The target was ribosome-binding factor A from Bacteroidota.

Target sequence: MESTRQKKVSKVYQQELGIYFQRNGSSFAKGGMITVTAVRVSPDLGVAKVYLSIFAVADKQAVLKEIKERDWEVRKYLASERPEMRVVPELQFYIDDSLDHIERIDELLKGG

Starting binder sequence: GDDSKKIYKKVLKKNFKKFVKLLKKYLKKAIRKGVSPKRYRLIEDEAEKGIKKFRKIILKYLLDDDDDQ

The two are predicted to dock like this:
């Protein structure tokens, strides 16, 4: 139900945030991986919901908490990469467990 | 920008390769632990499901950008 404008902006932020977390993910999730699986912007473009698949880490919620605490770093990156977007949106980060197959396999190995 | 689009496609490919590498690591671990053939099949099925799901996420992004040539 997103407008064409929302879809375009969502895609731009997915690209930029995907690059950011690939380049800087080790500072949040040493030994793990952070993948941006989707971005959804609000109709007024003031809020961006960012869905993250986080795997190969002991505690996904701790990684998510650190990302939220360092929100200013992520917003600074967006501002520098997309100055034409005058206002950087509020970022809301969520775990996307659609790629949790590694954790399920680990459970099967430990004894299921 | 066009540069970010190209870079992100490389990011998706790199992340997919890392995901597959981790899945292969777990499959090798299952062999080393000598899990039953039934349990190995369950693990293999989860790995296949994961690969399929990750590819679907990549394809969804590419299809949303299908105004590209």
């Amino acid at each position: 139900m997103e407008s064409t404008r929302q879809k375009k902006v969502s895609k731009v932020y997915q690209q930029e945030l995907g690059i950011y977390f690939q380049r800087n993910g080790s500072s949040f999730a040493k030994g793990g991986m952070i993948t941006v699986t989707a971005v959804r912007v609000s109709p007024d473009l003031g809020v961006a919901k960012v869905y993250l698949s986080i795997f190969a880490v002991a505690d996904k919620q701790a990684v998510l908490k650190e990302i939220k605490e360092r929100d200013w770093e992520v917003r600074k990156y967006l501002a520098s990469e997309r100055p034409e977007m005058r206002v950087v949106p509020e970022l809301q980060f969520y775990i996307d467990d659609s790629l949790d197959h590694i954790e399920r396999i680990d459970e099967l190995l430990k004894g299921g | 920008g066009d540069d970010s689009k190209k870079i992100y496609k490389k990011v998706l490919k790199k992340n997919f390769k890392k995901f597959v590498k981790l899945l292969k690591k777990y499959l090798k671990k299952a062999i080393r632990k000598g899990v039953s053939p039934k349990r190995y099949r369950l693990i293999e099925d989860e790995a296949e499901k994961g690969i399929k799901k990750f590819r679907k996420i990549i394809l969804k992004y590419l299809l949303d950008d299908d105004d590209d040539q």

All structures and binding outcomes here are predictions from a modeled interface, and none was measured.

## Design 1

The binder received G to D at position 1, I to V at position 7, K to N at position 18 and D to K at position 45. No effect on affinity was expected, and the starting design remained the baseline. D1 formed a salt bridge with target R82, V7 and N18 still met target I19 and M33, and position 45 had no steady partner. Lost contacts with target L99 and F55 may have offset any gain.

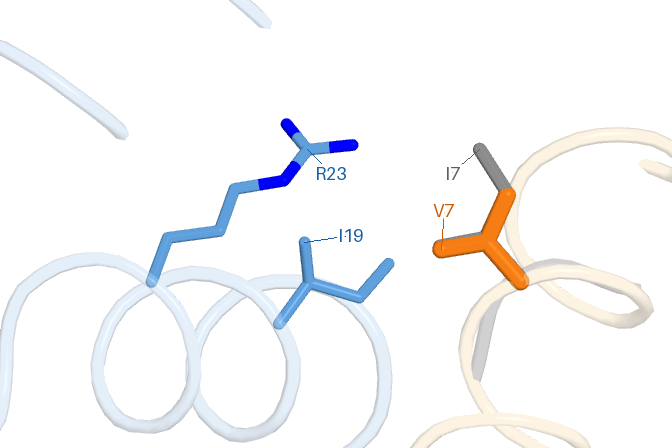
I to V at position 7 near target I19 and R23, with the old side chain gray, the new one orange and target residues blue. Each close-up shows one of several predicted models, with close polar atoms joined by dashes; a bond that most other predictions lack is treated as absent in the text.

## Design 2

With K to F at position 18, the complex was predicted to be more stable. The lysine had touched only target M33, whereas the phenylalanine also reached F55 and A56. An aromatic ring probably suited this nonpolar patch better than a flexible, charged side chain. This design became the baseline.

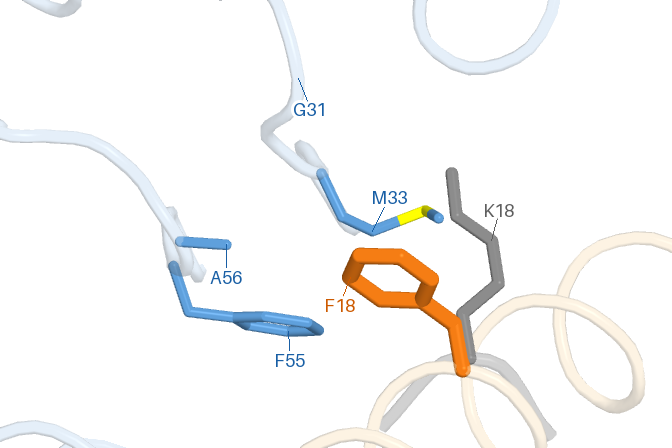
K to F at position 18, beside target M33, F55 and A56.

## Design 3

K to N at position 29 and G to K at position 50 made for a worse predicted binder, and both were dropped. N29 still touched target L109, and K50 lay against target L99 and H101, which the glycine had only grazed. However, binder F18 lost target F55, and binder K33 lost its hydrogen bond to the L109 backbone. The bulkier residue 50 may have shifted the helices, but neither mutation was tested alone.

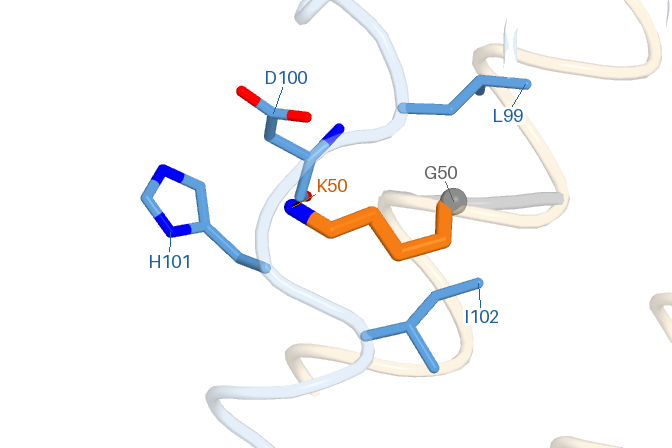
G to K at position 50, beside target L99 and H101.

## Design 4

No effect on affinity was expected from K to Q at position 5 with K to R at position 29, and the baseline stood. Residue 5 still rested against target Q15 and residue 29 against target L109, suggesting that other long polar side chains could stand in for these lysines.

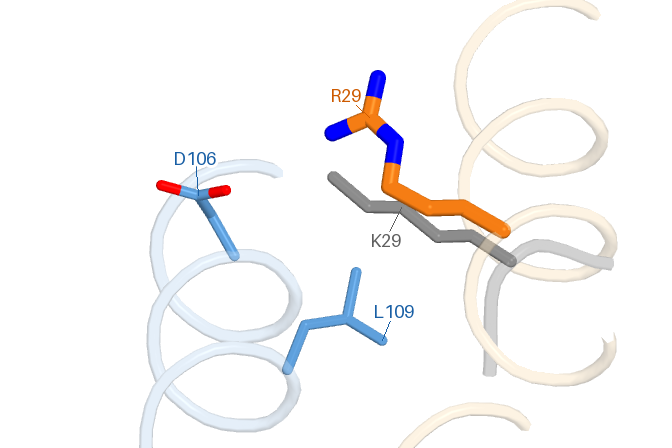
K to R at position 29, near target D106 and L109.

## Design 5

With R to Y at position 39 and L to K at position 42, the modeled complex was about as stable as before, so neither was kept. Where the arginine had only brushed target L108, Y39 leaned on it and hydrogen-bonded to its backbone. K42 preserved the leucine's contact with the same residue. The added bond brought no evident benefit.

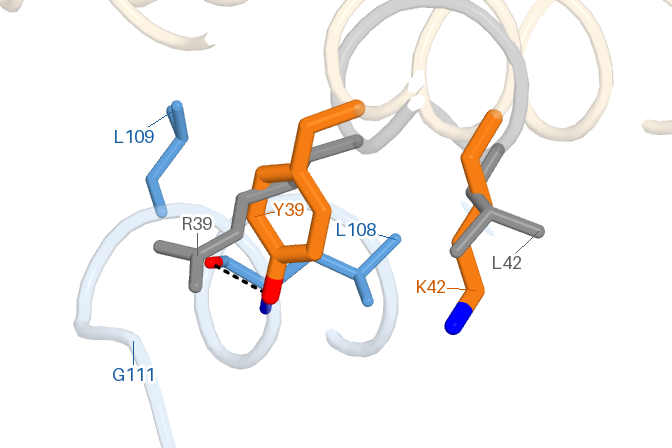
R to Y at position 39 and L to K at position 42, near target L108 and G111.

## Design 6

S to K at position 4 left predicted binding essentially unchanged and was not adopted. The serine's hydrogen bond to target E16 gave way to salt bridges with target E16 and E81 and contact with I19. Exposed ion pairs often yield little because water already solvates the charges well, which may have applied here.

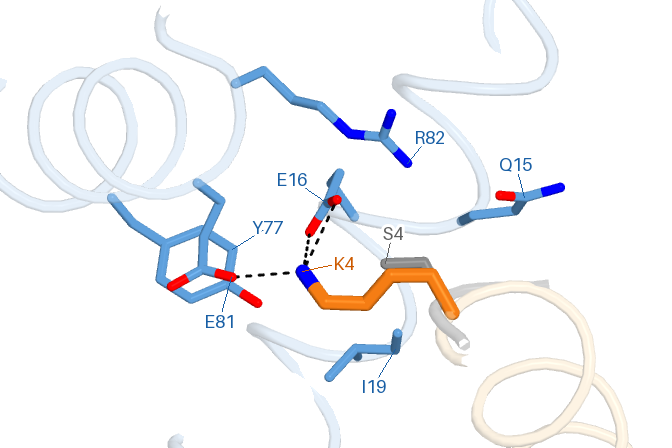
S to K at position 4, near target E16, I19 and E81.

## Design 7

D to N at position 65 had no expected effect on affinity, and the baseline stayed. This loop residue went from grazing target K11 to resting against it, while binder Y61 lost its packing there. One contact seemed simply to replace another.

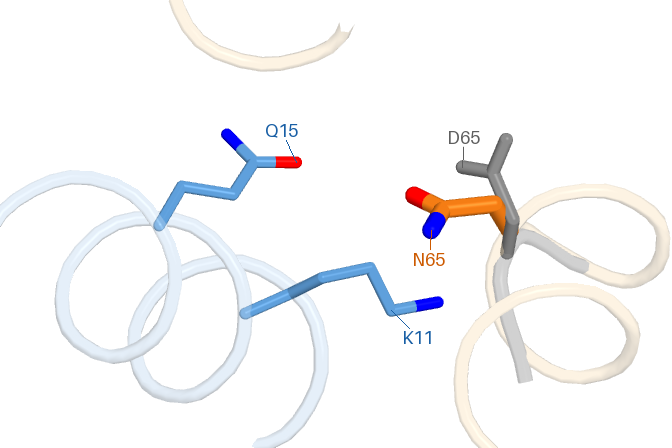
D to N at position 65, near target K11 and Q15.

## Design 8

After K to Q at position 14, the complex was predicted to be about equally stable. The glutamine hydrogen-bonded to target Q22, which the lysine had hardly reached, but that bond may have been worth little more than one to water. The mutation was not kept.

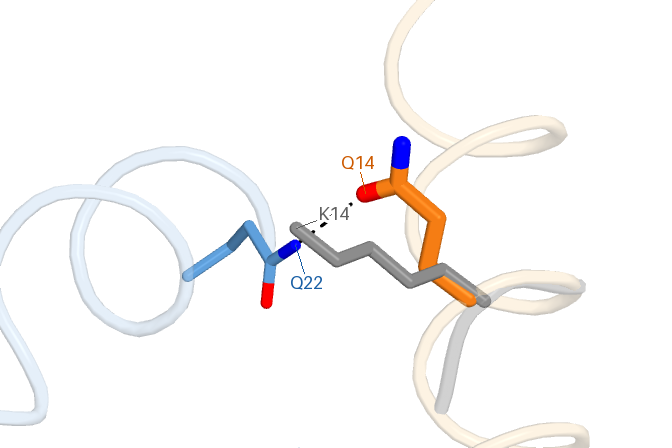
K to Q at position 14, beside target Q22.

## Design 9

Y to L at position 8 made for a worse binder in the model and was discarded. The tyrosine had lain across target Q14, Q15 and G18, hydrogen-bonding to Q14 and the V36 backbone. Leucine retained only the Q15 contact, and the bonds from binder S4 to target E16 and binder N15 to target T35 also disappeared. The smaller, branched side chain probably could not fill the space of the flat ring.

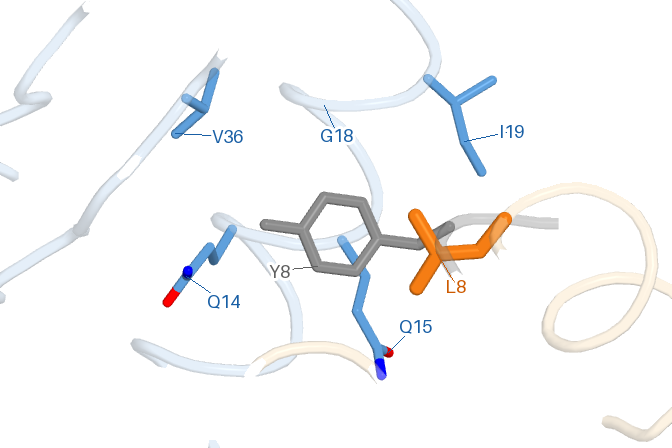
Y to L at position 8, among target Q14, Q15, G18 and V36.

## Design 10

For R to K at position 39, no effect on affinity was expected, and the arginine stayed. Lysine turned a marginal contact into a hydrogen bond with the backbone of target L108. As with tyrosine at this position, that bond appeared to add little.

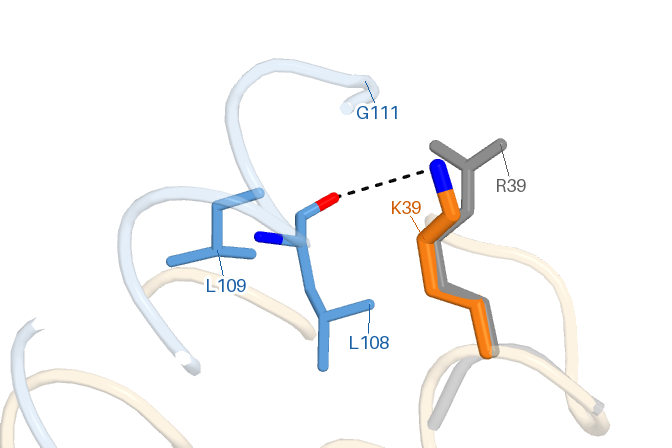
R to K at position 39, near target L108, L109 and G111.

## Design 11

The binder acquired F to W at position 18, L to K at position 23, A to L at position 47 and I to V at position 57. The complex was predicted to be less stable, and the set was dropped. W18 kept the phenylalanine's partners and added target G32, L47 met target I105, and V57 still touched target T37 and L99. However, K23 gave up the leucine's contact with target I102, and binder F19 lost target L99 and I102. A charge beside this hydrophobic cluster was a plausible cause, though it was not isolated.

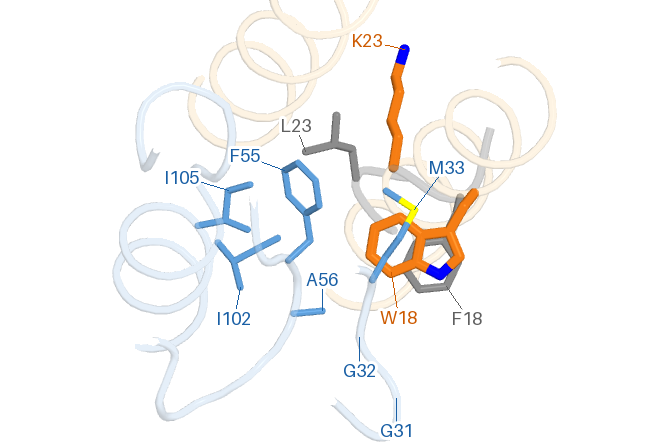
F to W at position 18 and L to K at position 23, near target M33, F55 and I102.

## Design 12

V to I at position 11 and Y to W at position 61 gave a binder of similar predicted strength, and the baseline held. I11 touched target I19 and Q22 just as the valine had. W61 gained contact with target Q14 and bonded through its backbone to target K11, but lost the hydrogen bond to target Q15, apparently an even trade.

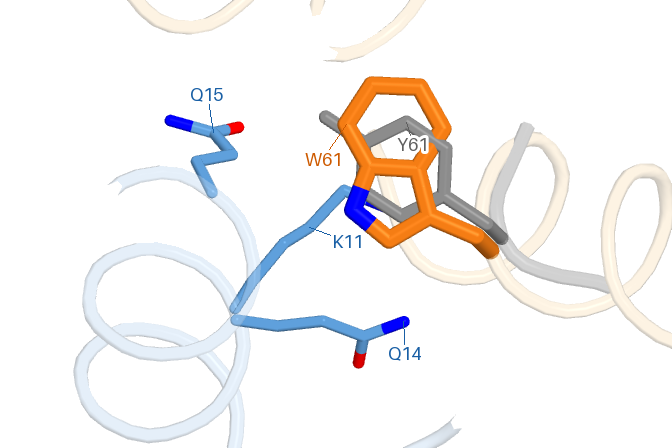
Y to W at position 61, beside target K11, Q14 and Q15.

## Design 13

This design combined F to Y at position 18, I to F at position 43, E to Q at position 46 and A to D at position 47. The expected effect on affinity was severely detrimental, and none was kept. The binder could not be placed reliably on the target, so there were no new contacts to interpret. In the baseline, I43 had nestled among target I105, L108 and L109, with A47 near I105. Extra bulk or a negative charge there might have disrupted the fit.

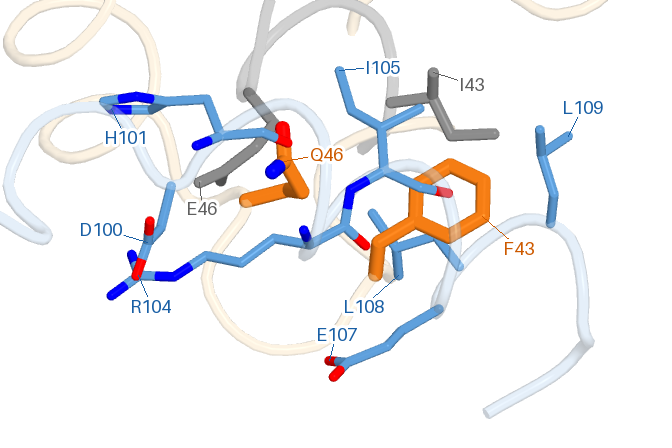
E to Q at position 46 and I to F at position 43, overlaid on the baseline pose near target R104, I105, L108 and L109.

## Design 14

With K to A at position 5 and N to Q at position 15, the modeled complex was more stable, and this became the baseline. Binder N15 had touched target M33 and hydrogen-bonded to T35. The glutamine kept both and added bonds to target Q22 and the I34 backbone, while A5 largely withdrew from the target's own Q15. Glutamine's longer reach was a likely explanation, although the two mutations were not separated.

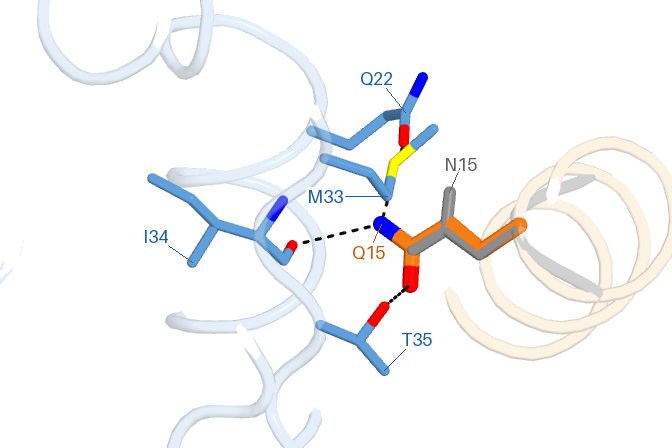
N to Q at position 15, among target Q22, M33, I34 and T35.

## Design 15

Y to F at position 8, K to E at position 38, E to I at position 46 and Y to H at position 61 left predicted binding about the same and were not adopted. F8 lost the tyrosine's hydrogen bonds but still covered target Q14, Q15 and G18. I46 added target H101 and I102 to its neighbors, H61 bonded to target Q14 instead of Q15, and residue 38 stayed off the interface. Compared with leucine at position 8, this suggested that the ring mattered more than the hydroxyl, though the other mutations may have compensated.

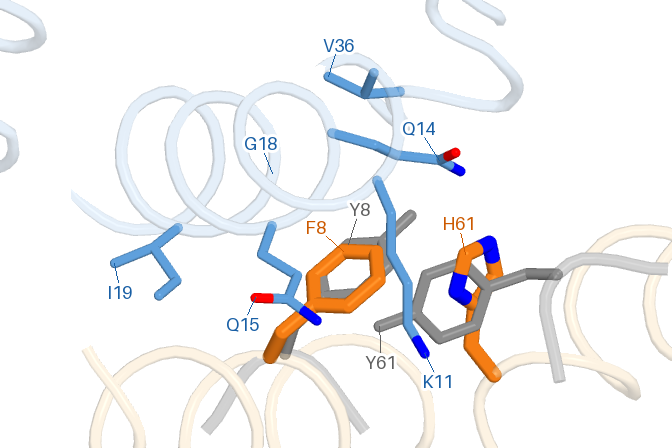
Y to F at position 8 and Y to H at position 61, near target Q14, Q15 and G18.

## Design 16

The mutations were I to M at position 7, V to F at position 11, Y to F at position 26 and D to E at position 68. Their predicted effect on affinity was detrimental, and the baseline stayed. M7 reached target R23 as well as I19, F11 and F26 kept their predecessors' partners, and E68 made no lasting contact. Binder Y8 lost target I19, perhaps through crowding by the new residues 7 and 11, but the contacts did not clearly explain the result.

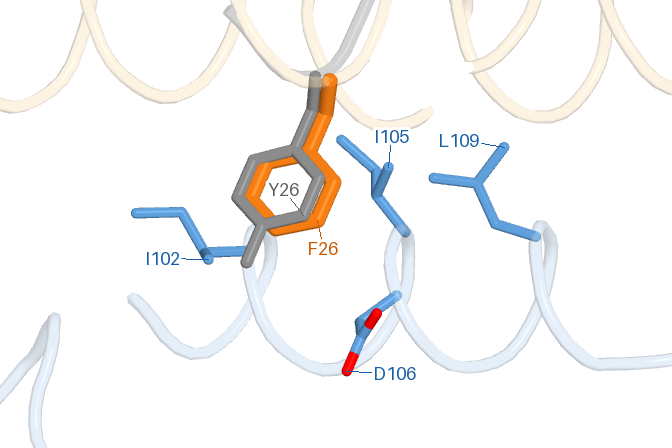
Y to F at position 26, beside target I102, I105, D106 and L109.

## Design 17

With S to K at position 4, Y to K at position 26, E to I at position 46 and K to E at position 49, the complex was predicted to be more stable. All four entered the baseline. K4 again paired with target E16 and E81. K26 lost target I102 but stayed against I105 and L109 and formed a salt bridge with D106. I46 added contact with target H101, while E49, replacing a scarcely engaged lysine, met H101 and paired with target R104.

K4 alone and I46 in another combination had brought no predicted gain. Better charge matching at positions 26 and 49 was therefore a reasonable inference, but the benefit may have required the whole set.

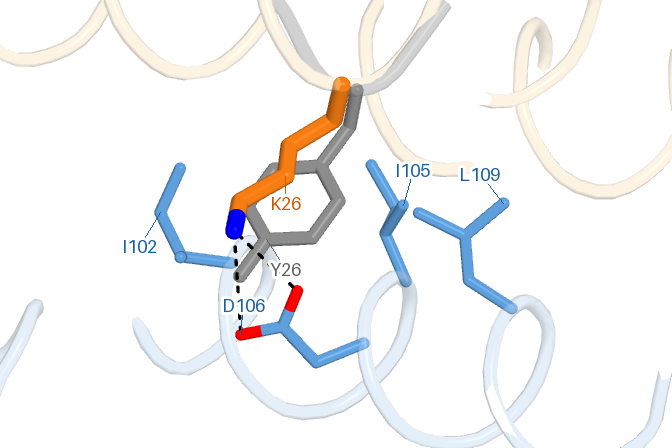
Y to K at position 26, beside target I102, I105, D106 and L109.

## Design 18

K to N at position 29, E to L at position 49, I to A at position 57 and D to L at position 64 made for a worse predicted binder and were discarded. L49 still touched target H101 but could not pair with R104, and A57 no longer reached target T37 or L99. N29 only grazed target L109, and residue 64 lost its backbone hydrogen bond to target K11. Any of these losses could have contributed.

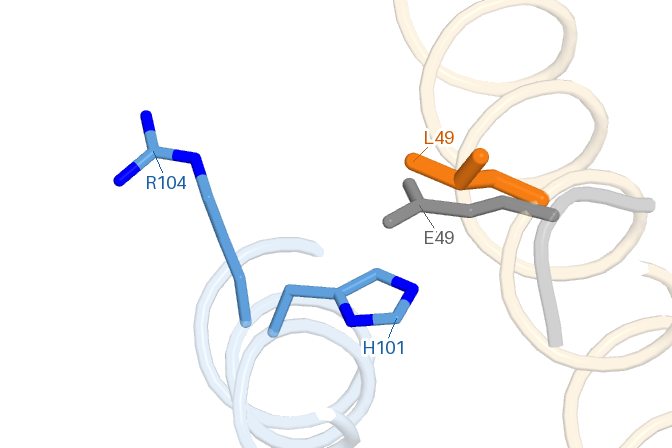
E to L at position 49, near target H101 and R104.

## What the target favored

Design 17 was the best overall and was predicted to bind far better than the start. It carried F18 from design 2, A5 and Q15 from design 14, and its own K4, K26, I46 and E49.

Final binder sequence: GDDKAKIYKKVLKKQFKFFVKLLKKKLKKAIRKGVSPKRYRLIEDIAEEGIKKFRKIILKYLLDDDDDQ

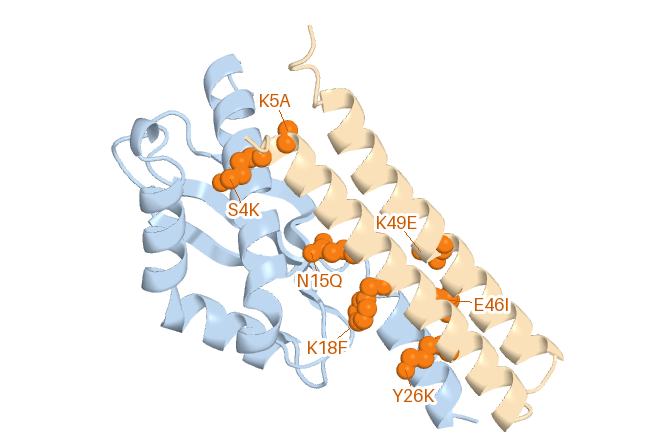
The whole final complex, with the target pale blue, the binder pale orange and side chains that differ from the start as orange spheres.

On the binder's first helix, the predictions favored an aromatic ring at position 8 over target Q14, Q15 and G18, and phenylalanine at position 18 against target M33, F55 and A56. Single mutations supported both. Combined mutations also pointed to glutamine at position 15, bonding to target Q22, I34 and T35, and to complementary charges, with lysine at position 26 facing target D106 and glutamate at position 49 facing target R104.

The favored interface also kept nonpolar side chains against the target's hydrophobic surfaces. Binder I7 and V11 met target I19, while binder F19, L22, L23, I43, I46, F54 and I57 together covered target F55, L99, I102, I105, L108 and L109.

The predictions disfavored leucine in place of the ring at position 8. Less certainly, since these came in combinations, they argued against charges at positions 23, 47 and 50, bulky rings at 11 and 43, and shorter side chains at 29 and 57. Simply adding polar contacts at positions 4, 14 or 39 did not improve predicted binding.